User: What is the target, and how does the starting antibody Fv sit on it?

The target sequence is: MYQINDTIKNQAFNKLQVSKLNDGPAETLLISLEKDATFPEHTAPRDAQIIVLEGEINFHINSEVYPIKTHQDFKFPKDIPHWVKAMENSKFLIIR

The starting design is: VH: QVQLQESGPGLVKPSETLSLTCTVSGYSITDGYYWNWIRQPFGKGLEWMGYIDFDGVAIFNPSLKNRVTISRDTSKNQFSLKLSSVTAADTAVYYCARSEFARFFDYWGQGTTVTVSS VL: DIQMTQSPSSLSASVGDRVTITCRASQDISDELNWYQQKPGKAPKLLIYYHDKRHSGVPSRFSGSGSGTDYTFTISSLQPEDIATYFCQQALYFLRTFGGGTKLEIK

Modelled complex:
Amino acid sequence: MYQINDTIKNQAFNKLQVSKLNDGPAETLLISLEKDATFPEHTAPRDAQIIVLEGEINFHINSEVYPIKTHQDFKFPKDIPHWVKAMENSKFLIIR
Amino acid sequence: QVQLQESGPGLVKPSETLSLTCTVSGYSITDGYYWNWIRQPFGKGLEWMGYIDFDGVAIFNPSLKNRVTISRDTSKNQFSLKLSSVTAADTAVYYCARSEFARFFDYWGQGTTVTVSS
Amino acid sequence: DIQMTQSPSSLSASVGDRVTITCRASQDISDELNWYQQKPGKAPKLLIYYHDKRHSGVPSRFSGSGSGTDYTFTISSLQPEDIATYFCQQALYFLRTFGGGTKLEIK
Repeated sequence: MYQINDTIKNQAFNKLQVSKLNDGPAETLLISLEKDATFPEHTAPRDAQIIVLEGEINFHINSEVYPIKTHQDFKFPKDIPHWVKAMENSKFLIIR
Repeated sequence: QVQLQESGPGLVKPSETLSLTCTVSGYSITDGYYWNWIRQPFGKGLEWMGYIDFDGVAIFNPSLKNRVTISRDTSKNQFSLKLSSVTAADTAVYYCARSEFARFFDYWGQGTTVTVSS
Repeated sequence: DIQMTQSPSSLSASVGDRVTITCRASQDISDELNWYQQKPGKAPKLLIYYHDKRHSGVPSRFSGSGSGTDYTFTISSLQPEDIATYFCQQALYFLRTFGGGTKLEIK
């Protein structure tokens, strides 16, 4: 049975919140990141794409900072350490 | 409840490979979290050695470079440490520990002492 | 890598005293700072995470504060069972680094 999913709409801002929206051939994660909170440094197991649904984040990789705003996307390679800081309450997807 | 237990030889000769295993009960190592090795020389601070995550991806402390390997045996719910070319400086208590992402180590094994000596 | 400078390296205090331990990171760690207690012969035990959050079951006399590069750990009224070494740990960067520890004794 097909269903409309409200997870993106309803996921609260409480520092870092992570949900898996899709776990098929590609994985889709929903991140809700409260203003000034961080998604601590880690690596991705596959090449990945960020799509910002609301807010603004600073994406840190290789000592560089990339501000990514609402409705912008950003691609990054697997196995390279990166971290995120939210400049305002932000929701974004990681597709990998 | 989640429990971690280290096992392996307590004495290793210089230049040989240190090999330890952590047995996890109460949680499947493939279901989540990061599975870490941390060591502590006597009377000194803690040094993170690396982890293997729930997907089997391993990351190592750069200061230990080519000497560290972390692997897992999912059928036994175990993860293991190998440290090659050991010297007296590798004498320490070795802990396995669980972490959520990069945040904190919430469950620790009791530790196992490894002495590197002739 | 991020160096964590913890002070003092040792501390002696009386039961009931307020105890404060500090931890300084070599660069901003955005509140991703944890505190552990290690009793002699035992593994570390998590007390505080994300600079000021108490882990489940941790007594309220233990607290943390700070921001940026400077963090503090406080025991509001020292108890005999608090004899231990205390460690801070930064959790922003994947290369997890710990402070050198503070050995706390009861005088």

Model: The target is a cupin type-2 domain-containing protein from Flavobacteriaceae, possibly just one domain of it. The starting Fv has no reliably predicted position on it. All structures and binding effects here are computed, not measured. Numbering runs sequentially along each chain.

User: The first step is VL L92→H with VL Y93→N, in CDR-L3, where no contacts can yet be assigned. What happens?

Model: The pair ranks worse than the start. Placement stays uncertain, so contacts offer no explanation.

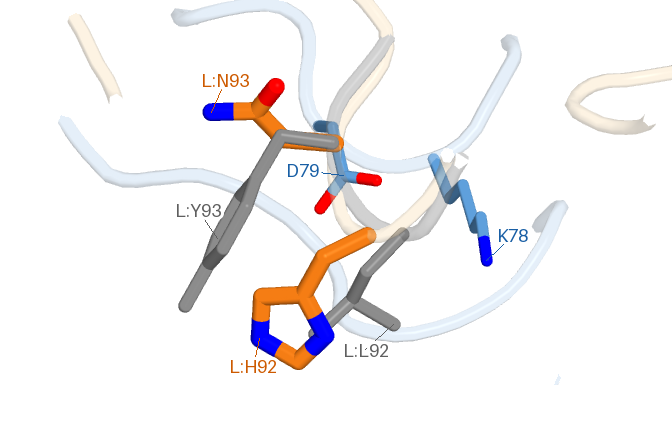
VL L92→H and Y93→N near target K78 and D79, the old binder overlaid on the new pose, with old side chains gray, new ones orange and target residues blue. Throughout, dashed lines are the polar contacts of just the one model drawn; the description keeps to bonds found in a majority of the models.

User: What about VH I59→M in CDR-H2 and VL F94→Y in CDR-L3, also without known contacts?

Model: This ranks better and becomes the running best. A credible pose appears: VH M59 rests on target T43, while VL Y94 lies against target E41 and P81, its backbone hydrogen-bonding to E41. The pair plausibly anchors the Fv on this loop, though neither change is isolated.

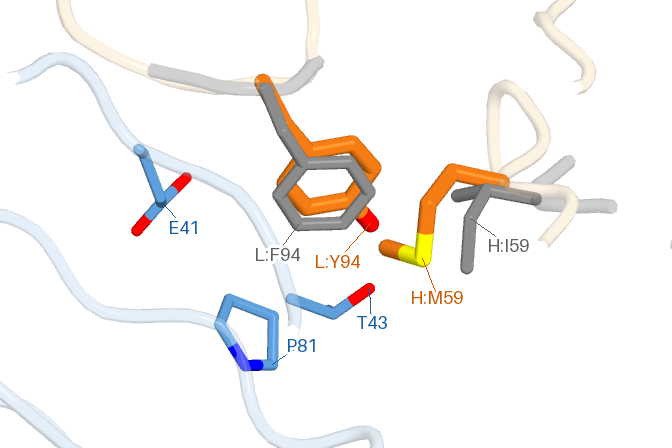
VL F94→Y and VH I59→M with target E41, T43 and P81.

User: VL E32 hydrogen-bonds to target T38, and VL Y93 leans on target E41. How do E32→Y and Y93→S fare?

Model: Predicted affinity is far lower, and the pose becomes unreliable. Losing the carboxylate's hydrogen bond, the aromatic packing, or both could be responsible.

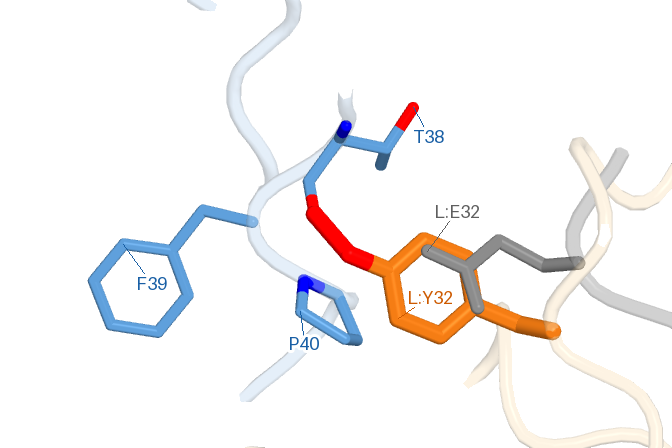
VL E32→Y with target T38, F39 and P40.

User: VH V57 sits against target P45, and VL R96 grazes target P40 and E41. What of V57→I with R96→V?

Model: They score far below the running best, with no dependable placement. Isoleucine may crowd the proline, or valine may suit CDR-L3 poorly.

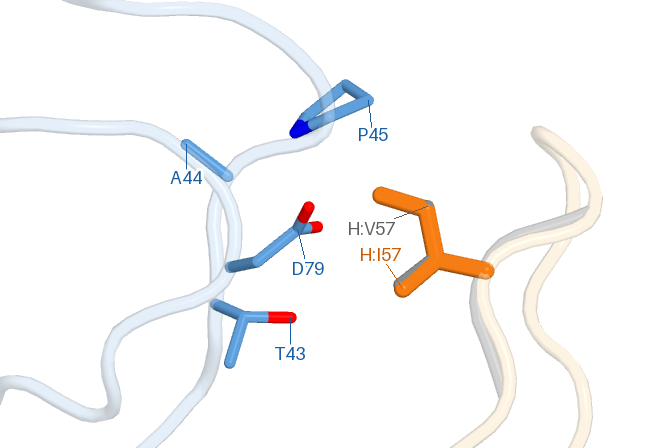
VH V57→I overlaid on the earlier pose, with target T43, A44, P45 and D79.

User: And VH G32→L with VH E100→D, where neither old residue has a lasting contact?

Model: The pair is predicted to bind better and is kept. VH L32 in CDR-H1 covers target V18 and K20, and VL S30 gains a hydrogen bond to target K85. VH D100 still makes no consistent contact, so leucine's added nonpolar surface is the likelier, unproven, cause.

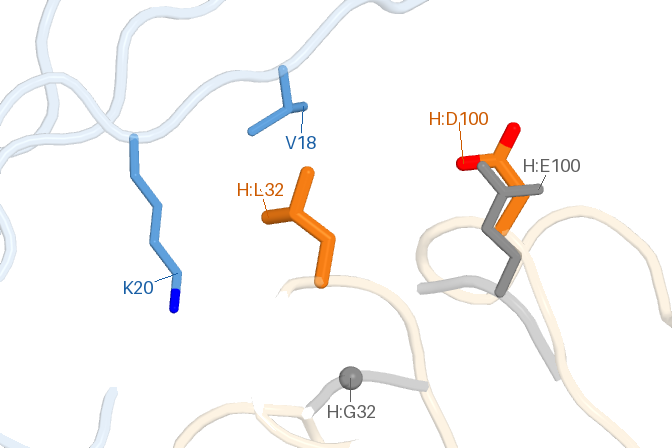
VH G32→L and E100→D with target V18 and K20.

User: What does VL E32→R do alone, replacing the hydrogen-bond partner of target T38?

Model: It is predicted to destabilize the complex greatly, and the pose is no longer trustworthy. Arginine is longer and cannot accept that bond; its charge may also be unwelcome near target lysines.

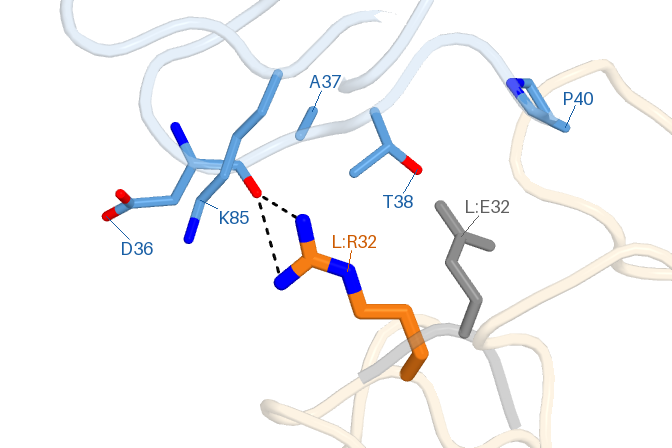
VL E32→R with target D36, A37, T38, P40 and K85.

User: Suppose that same change at the T38 contact comes with VL A91→G, where alanine brushes target P40?

Model: That ranks far worse than the running best, again without a clear pose. Glycine offers no rescue, and the arginine alone could explain the drop.

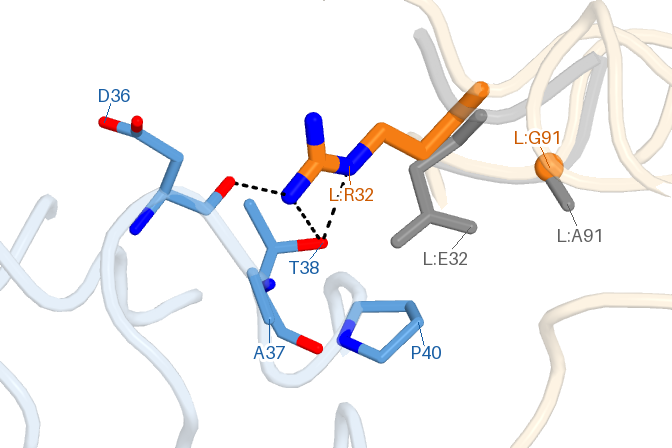
VL E32→R and A91→G with target D36, A37, T38 and P40.

User: VH D55 forms a salt bridge with target R96 but lies near the like-charged target E27. VL Y94 holds target E41. How about D55→R and Y94→H?

Model: The variant is predicted to bind far worse and cannot be placed with confidence. Arginine would face another arginine, and histidine offers a smaller ring for packing; either may matter.

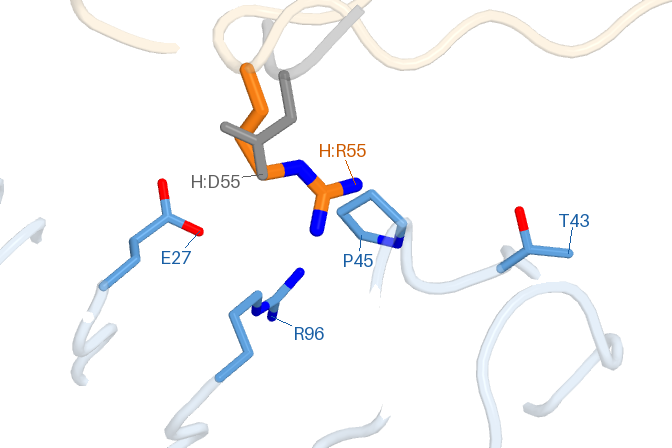
VH D55→R with target E27, T43, P45 and R96.

User: In CDR-H3, VH A102 skims target P40 and VH R103 presses on it. What follows from A102→S and R103→Q?

Model: The result scores above the running best and replaces it. VH Q103 keeps the P40 contact, and VH S102 lightly meets target K15, L16 and P40. Salt bridges form from VL E32 to target K15 and from VH D55 to target K20, and VH L32 reaches target S19. VL K53 no longer sits close to K15, though VL Y50 loses its hydrogen bond to the target D36 backbone. Less positive charge near K15 may help.

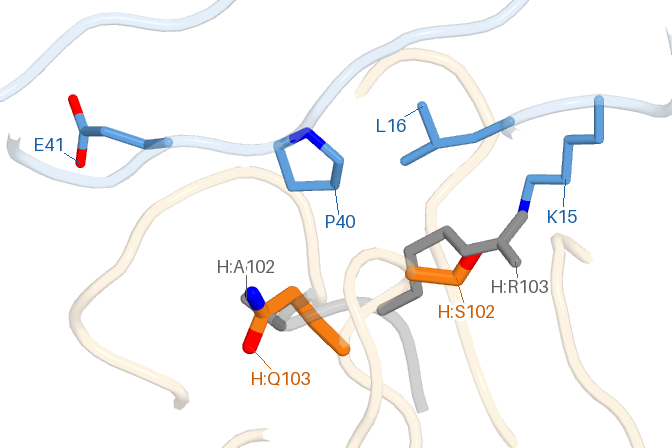
VH R103→Q and A102→S with target K15, L16, P40 and E41.

User: VL K53 and VL R96 now lack stable contacts. What about K53→T and R96→Q?

Model: Predicted affinity is higher, so both carry forward. VL T53 hydrogen-bonds to target K15, apparently a better neighbor for it than another lysine. That comes despite losing the VL E32 salt bridge to K15 and VH F101's contact with target L16. VL Q96 has no regular partner, but shows that arginine is dispensable there.

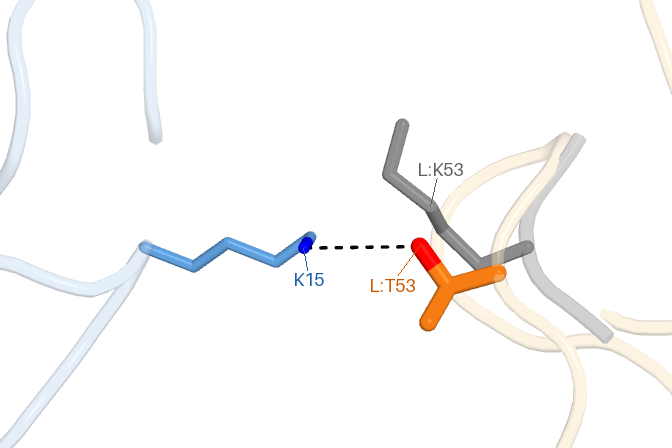
VL K53→T with target K15.

User: VH Y51 in CDR-H2 only just reaches target H42. How does Y51→R do?

Model: It is predicted to stabilize the complex and joins the running best. VH R51 hydrogen-bonds to the target E41 backbone, while VH F54 settles on target K20 and VH M59 on target H42. The long, flexible donor probably reaches a carbonyl that tyrosine cannot.

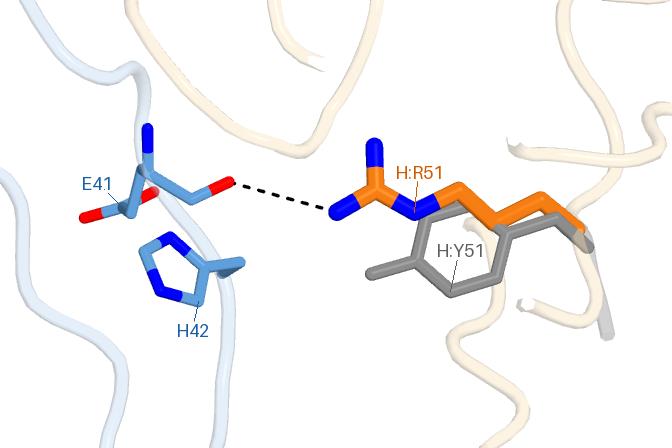
VH Y51→R with target E41 and H42.

User: VH M59 lies across target H42 and T43, while VH F104 has no persistent contact. What of M59→K with F104→Y?

Model: This ranks worse. VH K59 scarcely meets T43, VH Y104 finds no steady partner, and the VH R51 hydrogen bond disappears. Added packing on target P45, T38 and K15 does not compensate. Uncharged methionine seems to fit this loop better.

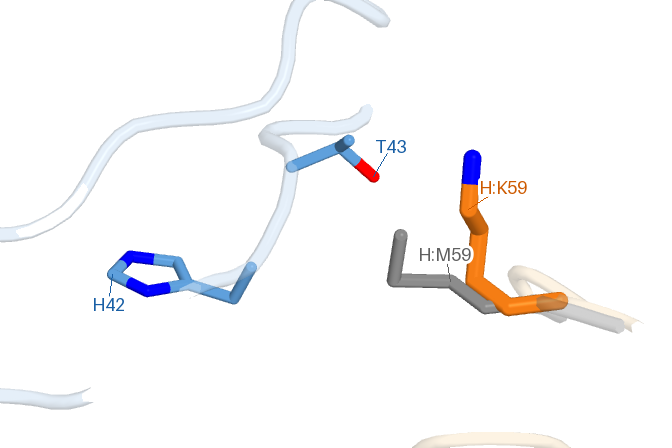
VH M59→K with target H42 and T43.

User: VH Y34 grazes target F39 and H42, and VH F54 rests on target K20. What if Y34→L and F54→L come together?

Model: They score below the running best. VH L34 loses contact and VH L54 hardly reaches K20. The VH R51 hydrogen bond and VH M59's contact with H42 go too, suggesting that one or both rings support their neighbors.

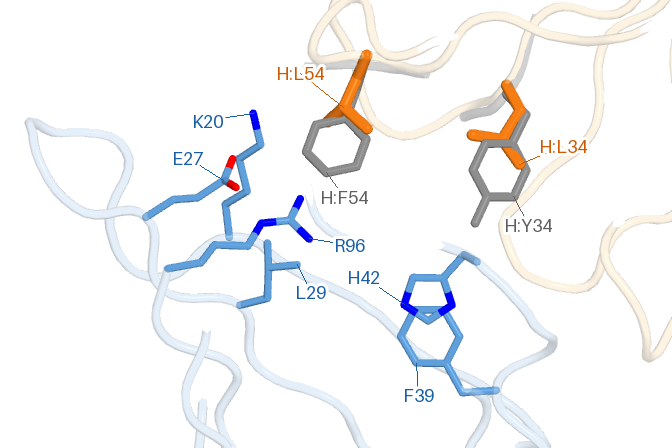
VH F54→L and Y34→L with target K20, E27, L29, F39, H42 and R96.

User: And VL A91→G alone, at that light touch on target P40?

Model: It ranks about the same and is not adopted. Glycine brushes P40 too, so the methyl group appears to add little.

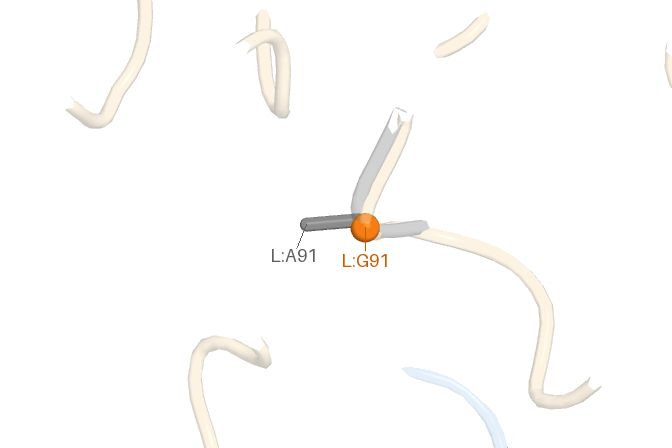
VL A91→G, with no target residue near enough to draw.

User: VH S102 skims target L16 and P40, and VL S30 hydrogen-bonds to target K85. How do S102→R and S30→G fare?

Model: Predicted affinity is lower. VH R102 packs against L16, and the VH T30 and D31 backbones hydrogen-bond to target K20. However, VL G30 loses the K85 bond and only grazes target T38, while VH L32 leaves target V18 and S19. Those losses probably outweigh the gains.

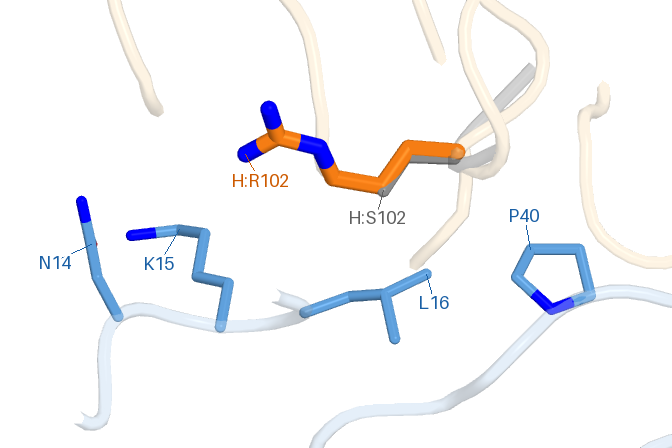
VH S102→R with target N14, K15, L16 and P40.

User: Which design is best overall, and what does this target want?

Model: The best combines VH G32→L, Y51→R, I59→M, E100→D, A102→S and R103→Q with VL K53→T, F94→Y and R96→Q. It ranks far better than the start, with a confidently predicted interface.

Its sequence is: VH: QVQLQESGPGLVKPSETLSLTCTVSGYSITDLYYWNWIRQPFGKGLEWMGRIDFDGVAMFNPSLKNRVTISRDTSKNQFSLKLSSVTAADTAVYYCARSDFSQFFDYWGQGTTVTVSS VL: DIQMTQSPSSLSASVGDRVTITCRASQDISDELNWYQQKPGKAPKLLIYYHDTRHSGVPSRFSGSGSGTDYTFTISSLQPEDIATYFCQQALYYLQTFGGGTKLEIK

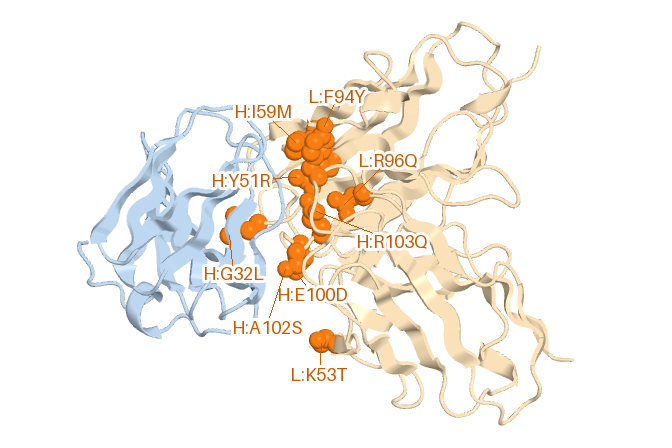
The whole final complex, target pale blue and binder pale orange, with changed side chains as orange spheres.

The predictions favor a grip on the target's P40–P45 loop: a long donor at VH R51 for the E41 backbone, tyrosines at VL 93 and 94 against E41, and uncharged packing from VH V57, M59 and Q103. VL L92 adds a backbone hydrogen bond to E41 and covers target T38 and W83.

Around target V18, K20 and F39, they favor nonpolar bulk from VH L32, F54 and F101. Acids suit VL E32, facing target T38, and VH D55, facing target R96. Small hydroxyl side chains at VL S30 and T53 meet target K85 and K15.

They most clearly disfavor arginine at VL 32. Evidence from paired changes also argues against positive charge at VH 55, 59 or 102, and against shrinking the interface aromatics.